The target is Mini-ribonuclease 3 from Ruminococcus.

Target sequence: MEPLTQAQARQYSPMALAFLGDSVYEVMVREYLLRQANQPAAKLHDQKVQLVCAAFQAAAAERLLPHLTEDEAGVYKRGRNANNTVPRHTSAQDYHRATGLESLFGYLHLTGAGERLEELFEIVMHTGETPAEE

Starting nanobody, numbered sequentially along the chain: QVQLVESGGGLVQAEGSLRLSCLVSGDIFSLALLGWYRQAPGKQREFVARIFDNGKTNYADSVRGRFTISKDNSKKTLYLQMGSLQPEDTAVYYCRLLFRGSYWGQGTQVTVSS

A model of the two together, with the target as the first chain:
Amino acid sequence: MEPLTQAQARQYSPMALAFLGDSVYEVMVREYLLRQANQPAAKLHDQKVQLVCAAFQAAAAERLLPHLTEDEAGVYKRGRNANNTVPRHTSAQDYHRATGLESLFGYLHLTGAGERLEELFEIVMHTGETPAEE
Amino acid sequence: QVQLVESGGGLVQAEGSLRLSCLVSGDIFSLALLGWYRQAPGKQREFVARIFDNGKTNYADSVRGRFTISKDNSKKTLYLQMGSLQPEDTAVYYCRLLFRGSYWGQGTQVTVSS
Repeated sequence: MEPLTQAQARQYSPMALAFLGDSVYEVMVREYLLRQANQPAAKLHDQKVQLVCAAFQAAAAERLLPHLTEDEAGVYKRGRNANNTVPRHTSAQDYHRATGLESLFGYLHLTGAGERLEELFEIVMHTGETPAEE
Repeated sequence: QVQLVESGGGLVQAEGSLRLSCLVSGDIFSLALLGWYRQAPGKQREFVARIFDNGKTNYADSVRGRFTISKDNSKKTLYLQMGSLQPEDTAVYYCRLLFRGSYWGQGTQVTVSS
């Protein structure tokens, strides 16, 4: 499918962008885990849950902020500030930040910014406090 | 404007060693994610190694144990120490800086002969 312009992609609501971005982000996490080691699917699923939860995404979003362009920061902030219903047992702050991250990923996907998605995903997965030993 | 200049490439025999350097202009060196990539003839550019602002590193499986990435913030220089070189390591090596976008050097040729 042909990429949208930035103006076209911004016409979508932040929650619509996050709807798409949830899947974009999860595909990237799943491929990342698959490439690390050949493991049983149950183990891959357990690891994936830890990397797609709101708390993890919120922490990653905070590390991303200094790396975002003005355009990207705007998309993130609109998603973070979107009025939504926070799931039970989830920090409202974490959920809003996670929504901002997903909105940004959805936006970048719609505009065909695959290399940029990979750049940001590098920061998400390699936050500088990862004991990826052994 | 951020500029990256690689050096240290050349011709080396198999099992030999080389050290690549990347001099970076600009104030964001210590804040950035820095890395090395390579492109062999007829292949896509591939990841080699990266180093984060906190000093944590990652390596491609094909170079783990043979290559070491490091940096010197005071000299704004990124390094790649390459040991146990094999002909398969022959490529143009690129330095990369990621902060609010990616900046790439022009590349330095590494050729490993049998």

All structures and binding effects described here are computed, and none has been measured.

## Step 1: Position 58

Threonine in place of the binder's Asn58, in CDR2, is predicted to diminish binding. Asparagine hydrogen-bonds to and rests against His126, in a target loop. The shorter, branched threonine may not reach as far, but the variant cannot be placed reliably. The starting design remains the template, the best design so far.

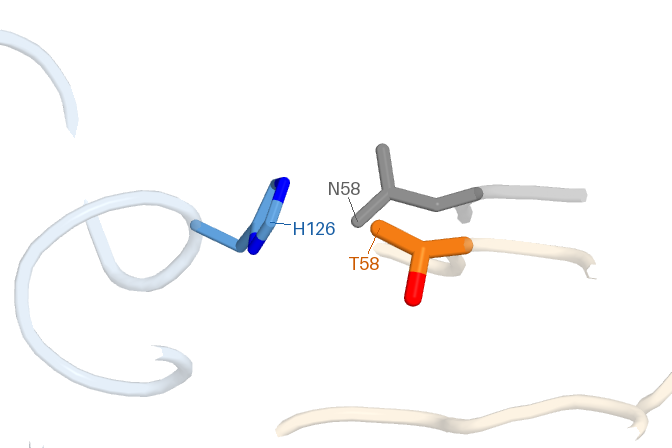
Threonine in place of Asn58 with the target's His126, showing the old side chain in gray, the new in orange and target residues in blue. These views use one predicted model apiece and draw its polar contacts as dashes; the discussion ignores those that don't recur across predictions.

## Step 2: Positions 56, 58 and 99

With leucine in place of Lys56, glutamine in place of Asn58 and aspartate in place of Phe99, the design ranks lower. The original residues meet the target's Gly128, His126 and, faintly, Pro66 and His67, respectively. The variant's pose is uncertain, and no single substitution can be blamed.

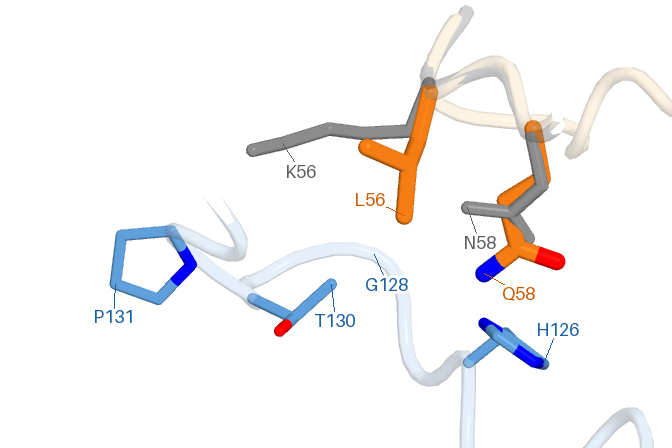
Leucine in place of Lys56 and glutamine in place of Asn58, overlaid on the earlier pose with the target's His126, Gly128 and Pro131.

## Step 3: Position 54

Aspartate in place of Asn54, in CDR2, is predicted to boost binding greatly. Asparagine has no lasting contact, whereas aspartate hydrogen-bonds to the target's His126, probably because a carboxylate is a strong acceptor for the imidazole NH. Meanwhile, the binder's Asn58 stops packing against His126, and its Phe99 settles against the target's His67. This variant becomes the template.

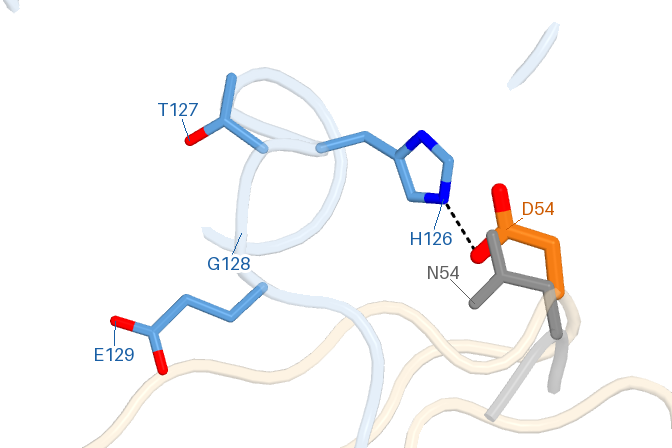
Aspartate in place of Asn54, with the target's His126 through Glu129.

## Step 4: Position 56

Arginine in place of Lys56 weakens the modelled interaction. Lysine lies against the target's Gly128, while arginine reaches His126 and Pro131 and hydrogen-bonds to the Glu129 backbone. The binder's Thr57 loses a bond to that backbone, although CDR3 gains contacts with the target's His67 and Leu68. These changes do not clearly explain the decline, and Lys56 stays.

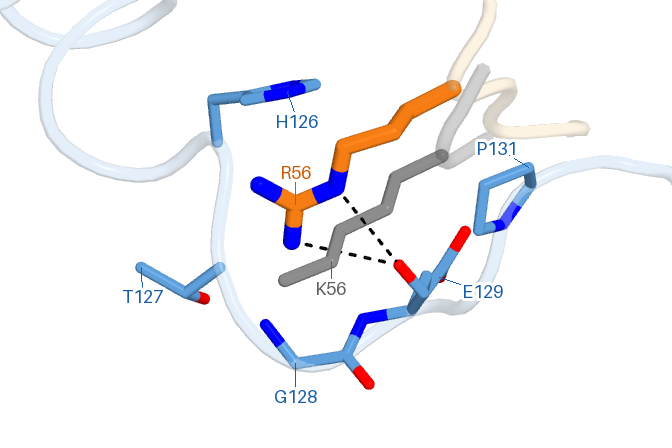
Arginine in place of Lys56, with the target's His126, Glu129 and Pro131.

## Step 5: Position 98

With isoleucine in place of Leu98, in CDR3, the design is expected to be a much weaker binder. Leucine touches both Glu119 and Ile123 on a target helix, but isoleucine keeps only Glu119. Branching nearer the backbone may suit this surface poorly. The binder's Thr57 also loses its bonds to the target's Glu129, though Asn58 gains one. Leu98 is retained.

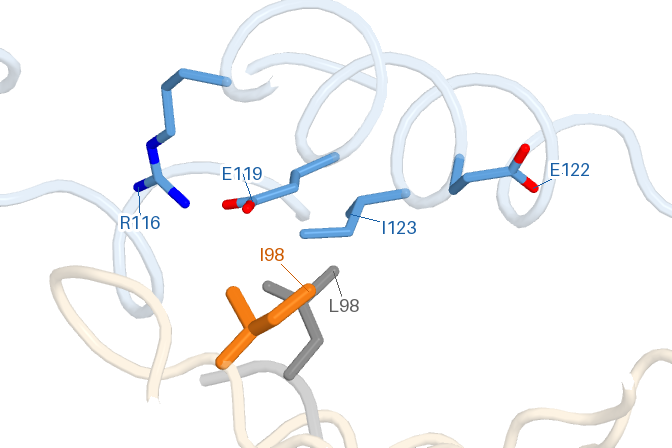
Isoleucine in place of Leu98, with the target's Glu119, Glu122 and Ile123.

## Step 6: Position 100

The modelled interaction gets stronger with lysine in place of Arg100, in CDR3. Lysine preserves the packing and backbone hydrogen bond with the target's His67, but gives up arginine's bond to the Pro66 backbone. The binder's Thr57 also loses a bond to the target's Glu129. Lost bonds cannot explain the gain, though the slimmer side chain may fit more easily. Lys100 joins the template.

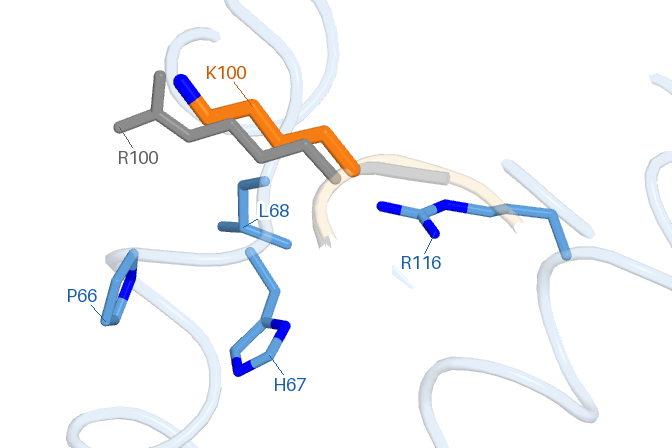
Lysine in place of Arg100, with the target's Pro66, His67 and Leu68.

## Step 7: Positions 33, 56 and 102

Together, valine in place of Leu33, glycine in place of Lys56 and threonine in place of Ser102 are predicted to boost binding. Valine, in CDR1, only grazes the target's Glu122, against which leucine rested. Glycine largely gives up lysine's contacts with His126 and Gly128, while threonine keeps serine's hydrogen bond to Glu119.

The binder's Asp54 now also packs against His126, although contacts with the target's Glu129 and Ile123 are lost. Less bulk in CDR2 may let the aspartate sit closer, but the individual contributions are unknown. All three substitutions are carried forward.

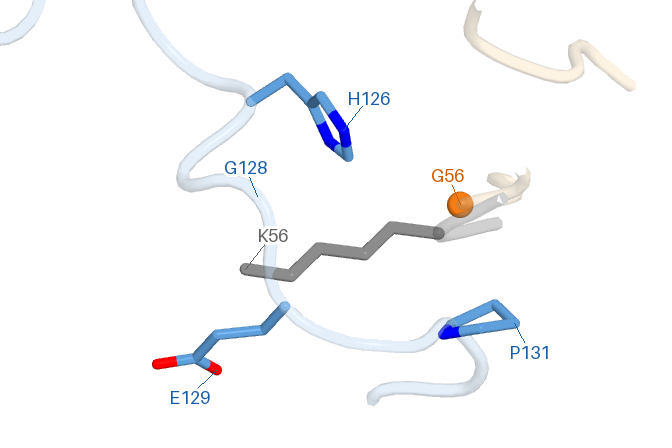
Glycine in place of Lys56, with the target's His126, Gly128 and Pro131.

## Step 8: Positions 52, 58 and 101

A variant with tyrosine in place of Phe52, glutamate in place of Asn58 and arginine in place of Gly101 ranks far lower. Tyrosine keeps phenylalanine's contact with the target's His126 and adds a hydrogen bond to the Glu122 backbone. Glutamate brings negative charge near the target's Glu129, where asparagine no longer made lasting contact. Arginine, like glycine, only skims Arg116 and Glu119, and the binder's Lys100 leaves the target's Leu68. Repulsion is one plausible contributor, and the template stands.

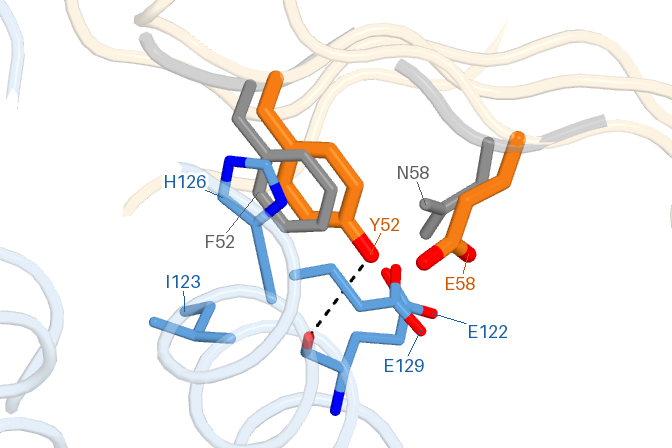
Tyrosine in place of Phe52 and glutamate in place of Asn58, with the target's Glu122, His126 and Glu129.

## Step 9: Positions 52, 53 and 55

Leucine in place of Phe52, lysine in place of Asp53 and arginine in place of Gly55 are predicted to diminish binding sharply. Of these CDR2 residues, only Phe52 had a firm contact, with the target's His126. Losing its ring or adding positive charge around Asp54 could be responsible, but no dependable pose emerges. None is kept.

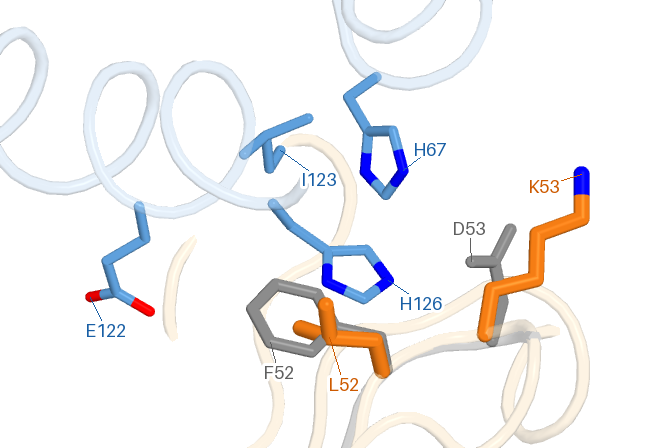
Leucine in place of Phe52 and lysine in place of Asp53, overlaid on the earlier pose with the target's His67, Glu122 and His126.

## Step 10: Positions 52, 53 and 99

Combining isoleucine in place of Phe52, glycine in place of Asp53 and asparagine in place of Phe99 makes the modelled interaction much weaker. The binder loses the ring against the target's His126 and another that brushes Pro66 and His67, while glycine may loosen CDR2. With the pose unresolved, these remain possibilities, and the template is unchanged.

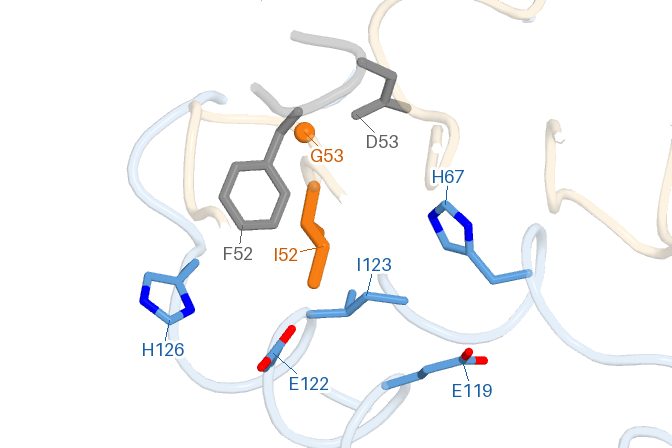
Isoleucine in place of Phe52 and glycine in place of Asp53, with the target's His67, Glu122 and His126.

## Step 11: Positions 31, 52 and 101

With arginine in place of Leu31, tyrosine in place of Phe52 and arginine in place of Gly101, the design is expected to be a weaker binder. Both arginines stay peripheral, like their predecessors. Tyrosine meets the target's His126 and Glu122, again bonding to the latter's backbone, and the binder's Lys100 again trades Leu68 for a backbone bond with the target's Arg116. The decline is milder than in step 8, consistent with a cost from Glu58 there, although position 31 also differs. The variant is set aside.

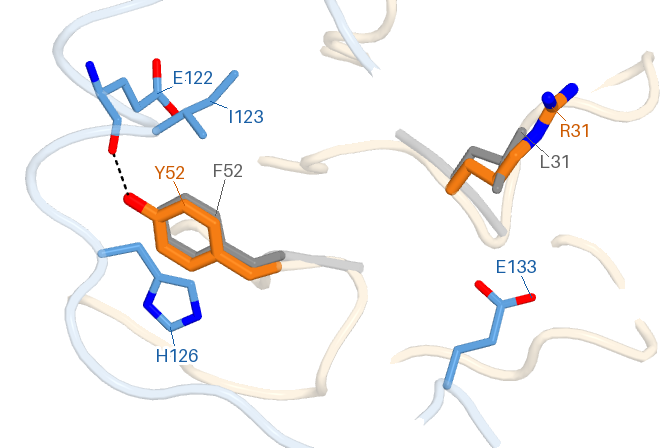
Tyrosine in place of Phe52 and arginine in place of Leu31, with the target's Glu122, Ile123 and His126.

## Step 12: Position 53

Glutamate in place of Asp53 leaves predicted binding essentially unchanged. Aspartate has no persistent partner, and the longer glutamate just brushes the target's His67. Either acid seems tolerable at this edge of the interface, and Asp53 stays.

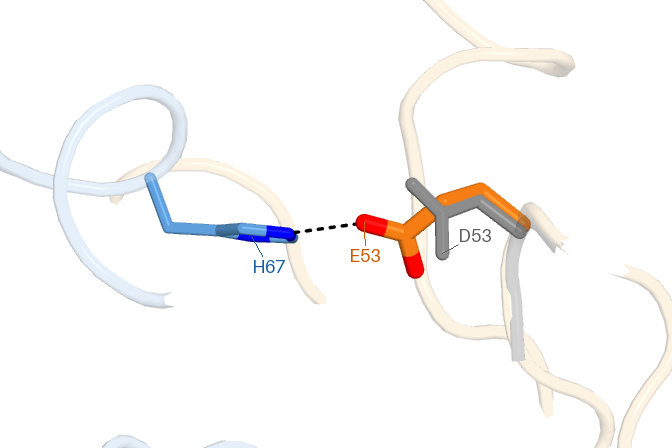
Glutamate in place of Asp53, with the target's His67.

## Step 13: Position 52

Histidine in place of Phe52 ranks far lower. Both rings lie against the target's His126, so the contacts alone do not explain the difference. The smaller, more polar imidazole may offer poorer packing and cost more to remove from water. Phenylalanine is retained.

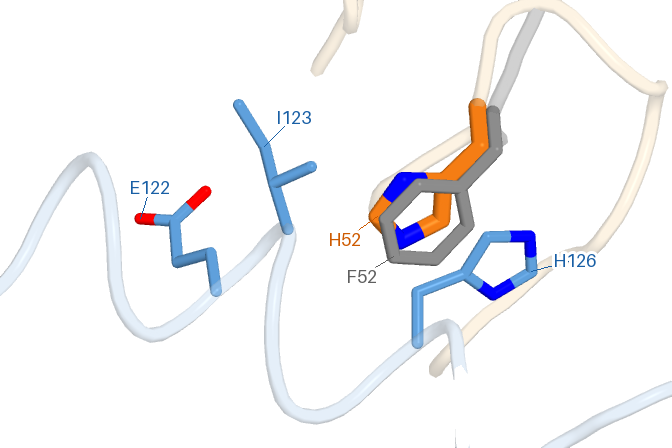
Histidine in place of Phe52, with the target's Glu122, Ile123 and His126.

## Step 14: Position 54

Leucine in place of Asp54 is predicted to diminish binding greatly. Aspartate's hydrogen bond and packing with the target's His126 vanish, leucine finds no stable partner, and the binder shifts. Together with step 3, this suggests that the site favors a charged acceptor. Asp54 remains.

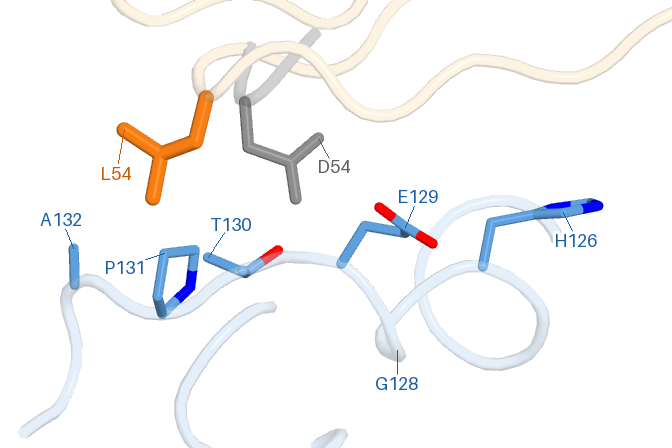
Leucine in place of Asp54, with the target's His126, Gly128 and Glu129.

## Step 15: Position 100

The modelled interaction gets weaker with arginine in place of Lys100. Both side chains rest against the target's His67 and Leu68, so the contacts offer no explanation. The preference for lysine seen in step 6 nevertheless holds in this later template, and lysine stays.

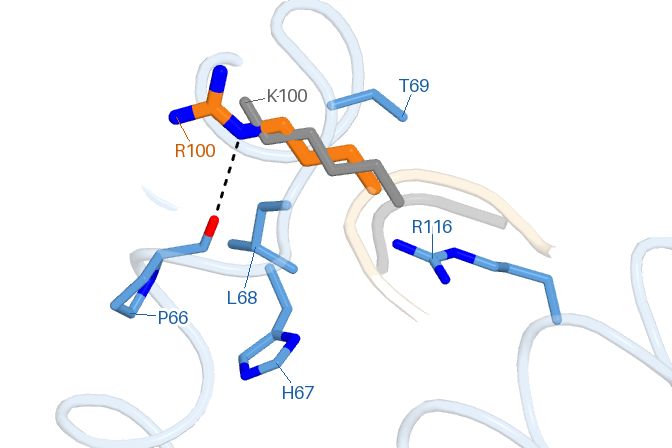
Arginine in place of Lys100, with the target's Pro66, His67 and Leu68.

## Step 16: Positions 54, 99 and 101

Glutamate in place of Asp54, proline in place of Phe99 and tyrosine in place of Gly101 give a design expected to be a far weaker binder. The longer acid may miss aspartate's bond to the target's His126, and proline and tyrosine could distort CDR3 at positions that previously made only light contact. No trustworthy pose is found, and the effects cannot be separated. The template is kept.

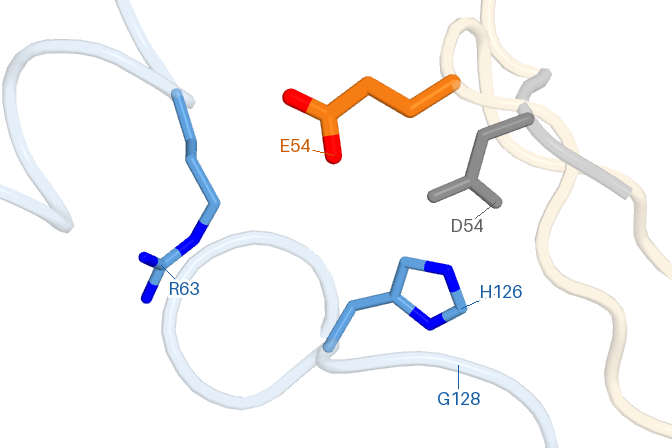
Glutamate in place of Asp54, with the target's Arg63, His126 and Gly128.

## What the target wants

The best design is the template from step 7, carrying Val33, Asp54, Gly56, Lys100 and Thr102. It ranks far higher than the starting nanobody, and its interface is predicted with confidence.

Final sequence: QVQLVESGGGLVQAEGSLRLSCLVSGDIFSLAVLGWYRQAPGKQREFVARIFDDGGTNYADSVRGRFTISKDNSKKTLYLQMGSLQPEDTAVYYCRLLFKGTYWGQGTQVTVSS

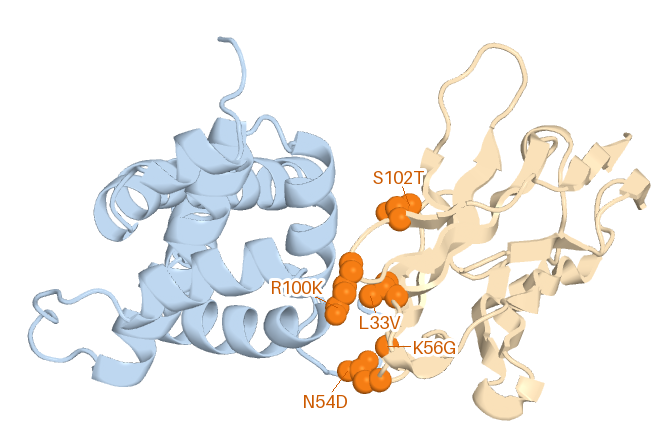
The final complex, with the target in pale blue, the binder in pale orange and side chains that differ from the start as orange spheres.

At the target's His126, the predictions favor a short acidic side chain at binder position 54 and a nonpolar aromatic ring at 52. On the target's acidic helix, Glu122 forms salt bridges with the binder's Arg50 and Arg96, which were never varied. Glu119 is met by leucine at binder position 98 and a small hydroxyl-bearing residue at 102. Against the target's His67 and Leu68, lysine is favored over arginine at binder position 100. Small residues at 33 and 56 are supported only as part of a combined change.

The predictions disfavor asparagine or leucine at binder position 54, histidine at 52, isoleucine at 98, arginine at 56 and threonine at 58. More tentatively, they argue against any replacement of Phe52 and against negative charge near the target's Glu129. Added hydrogen bonds do not reliably boost predicted binding here, and the identity of a few well-placed side chains appears to matter more.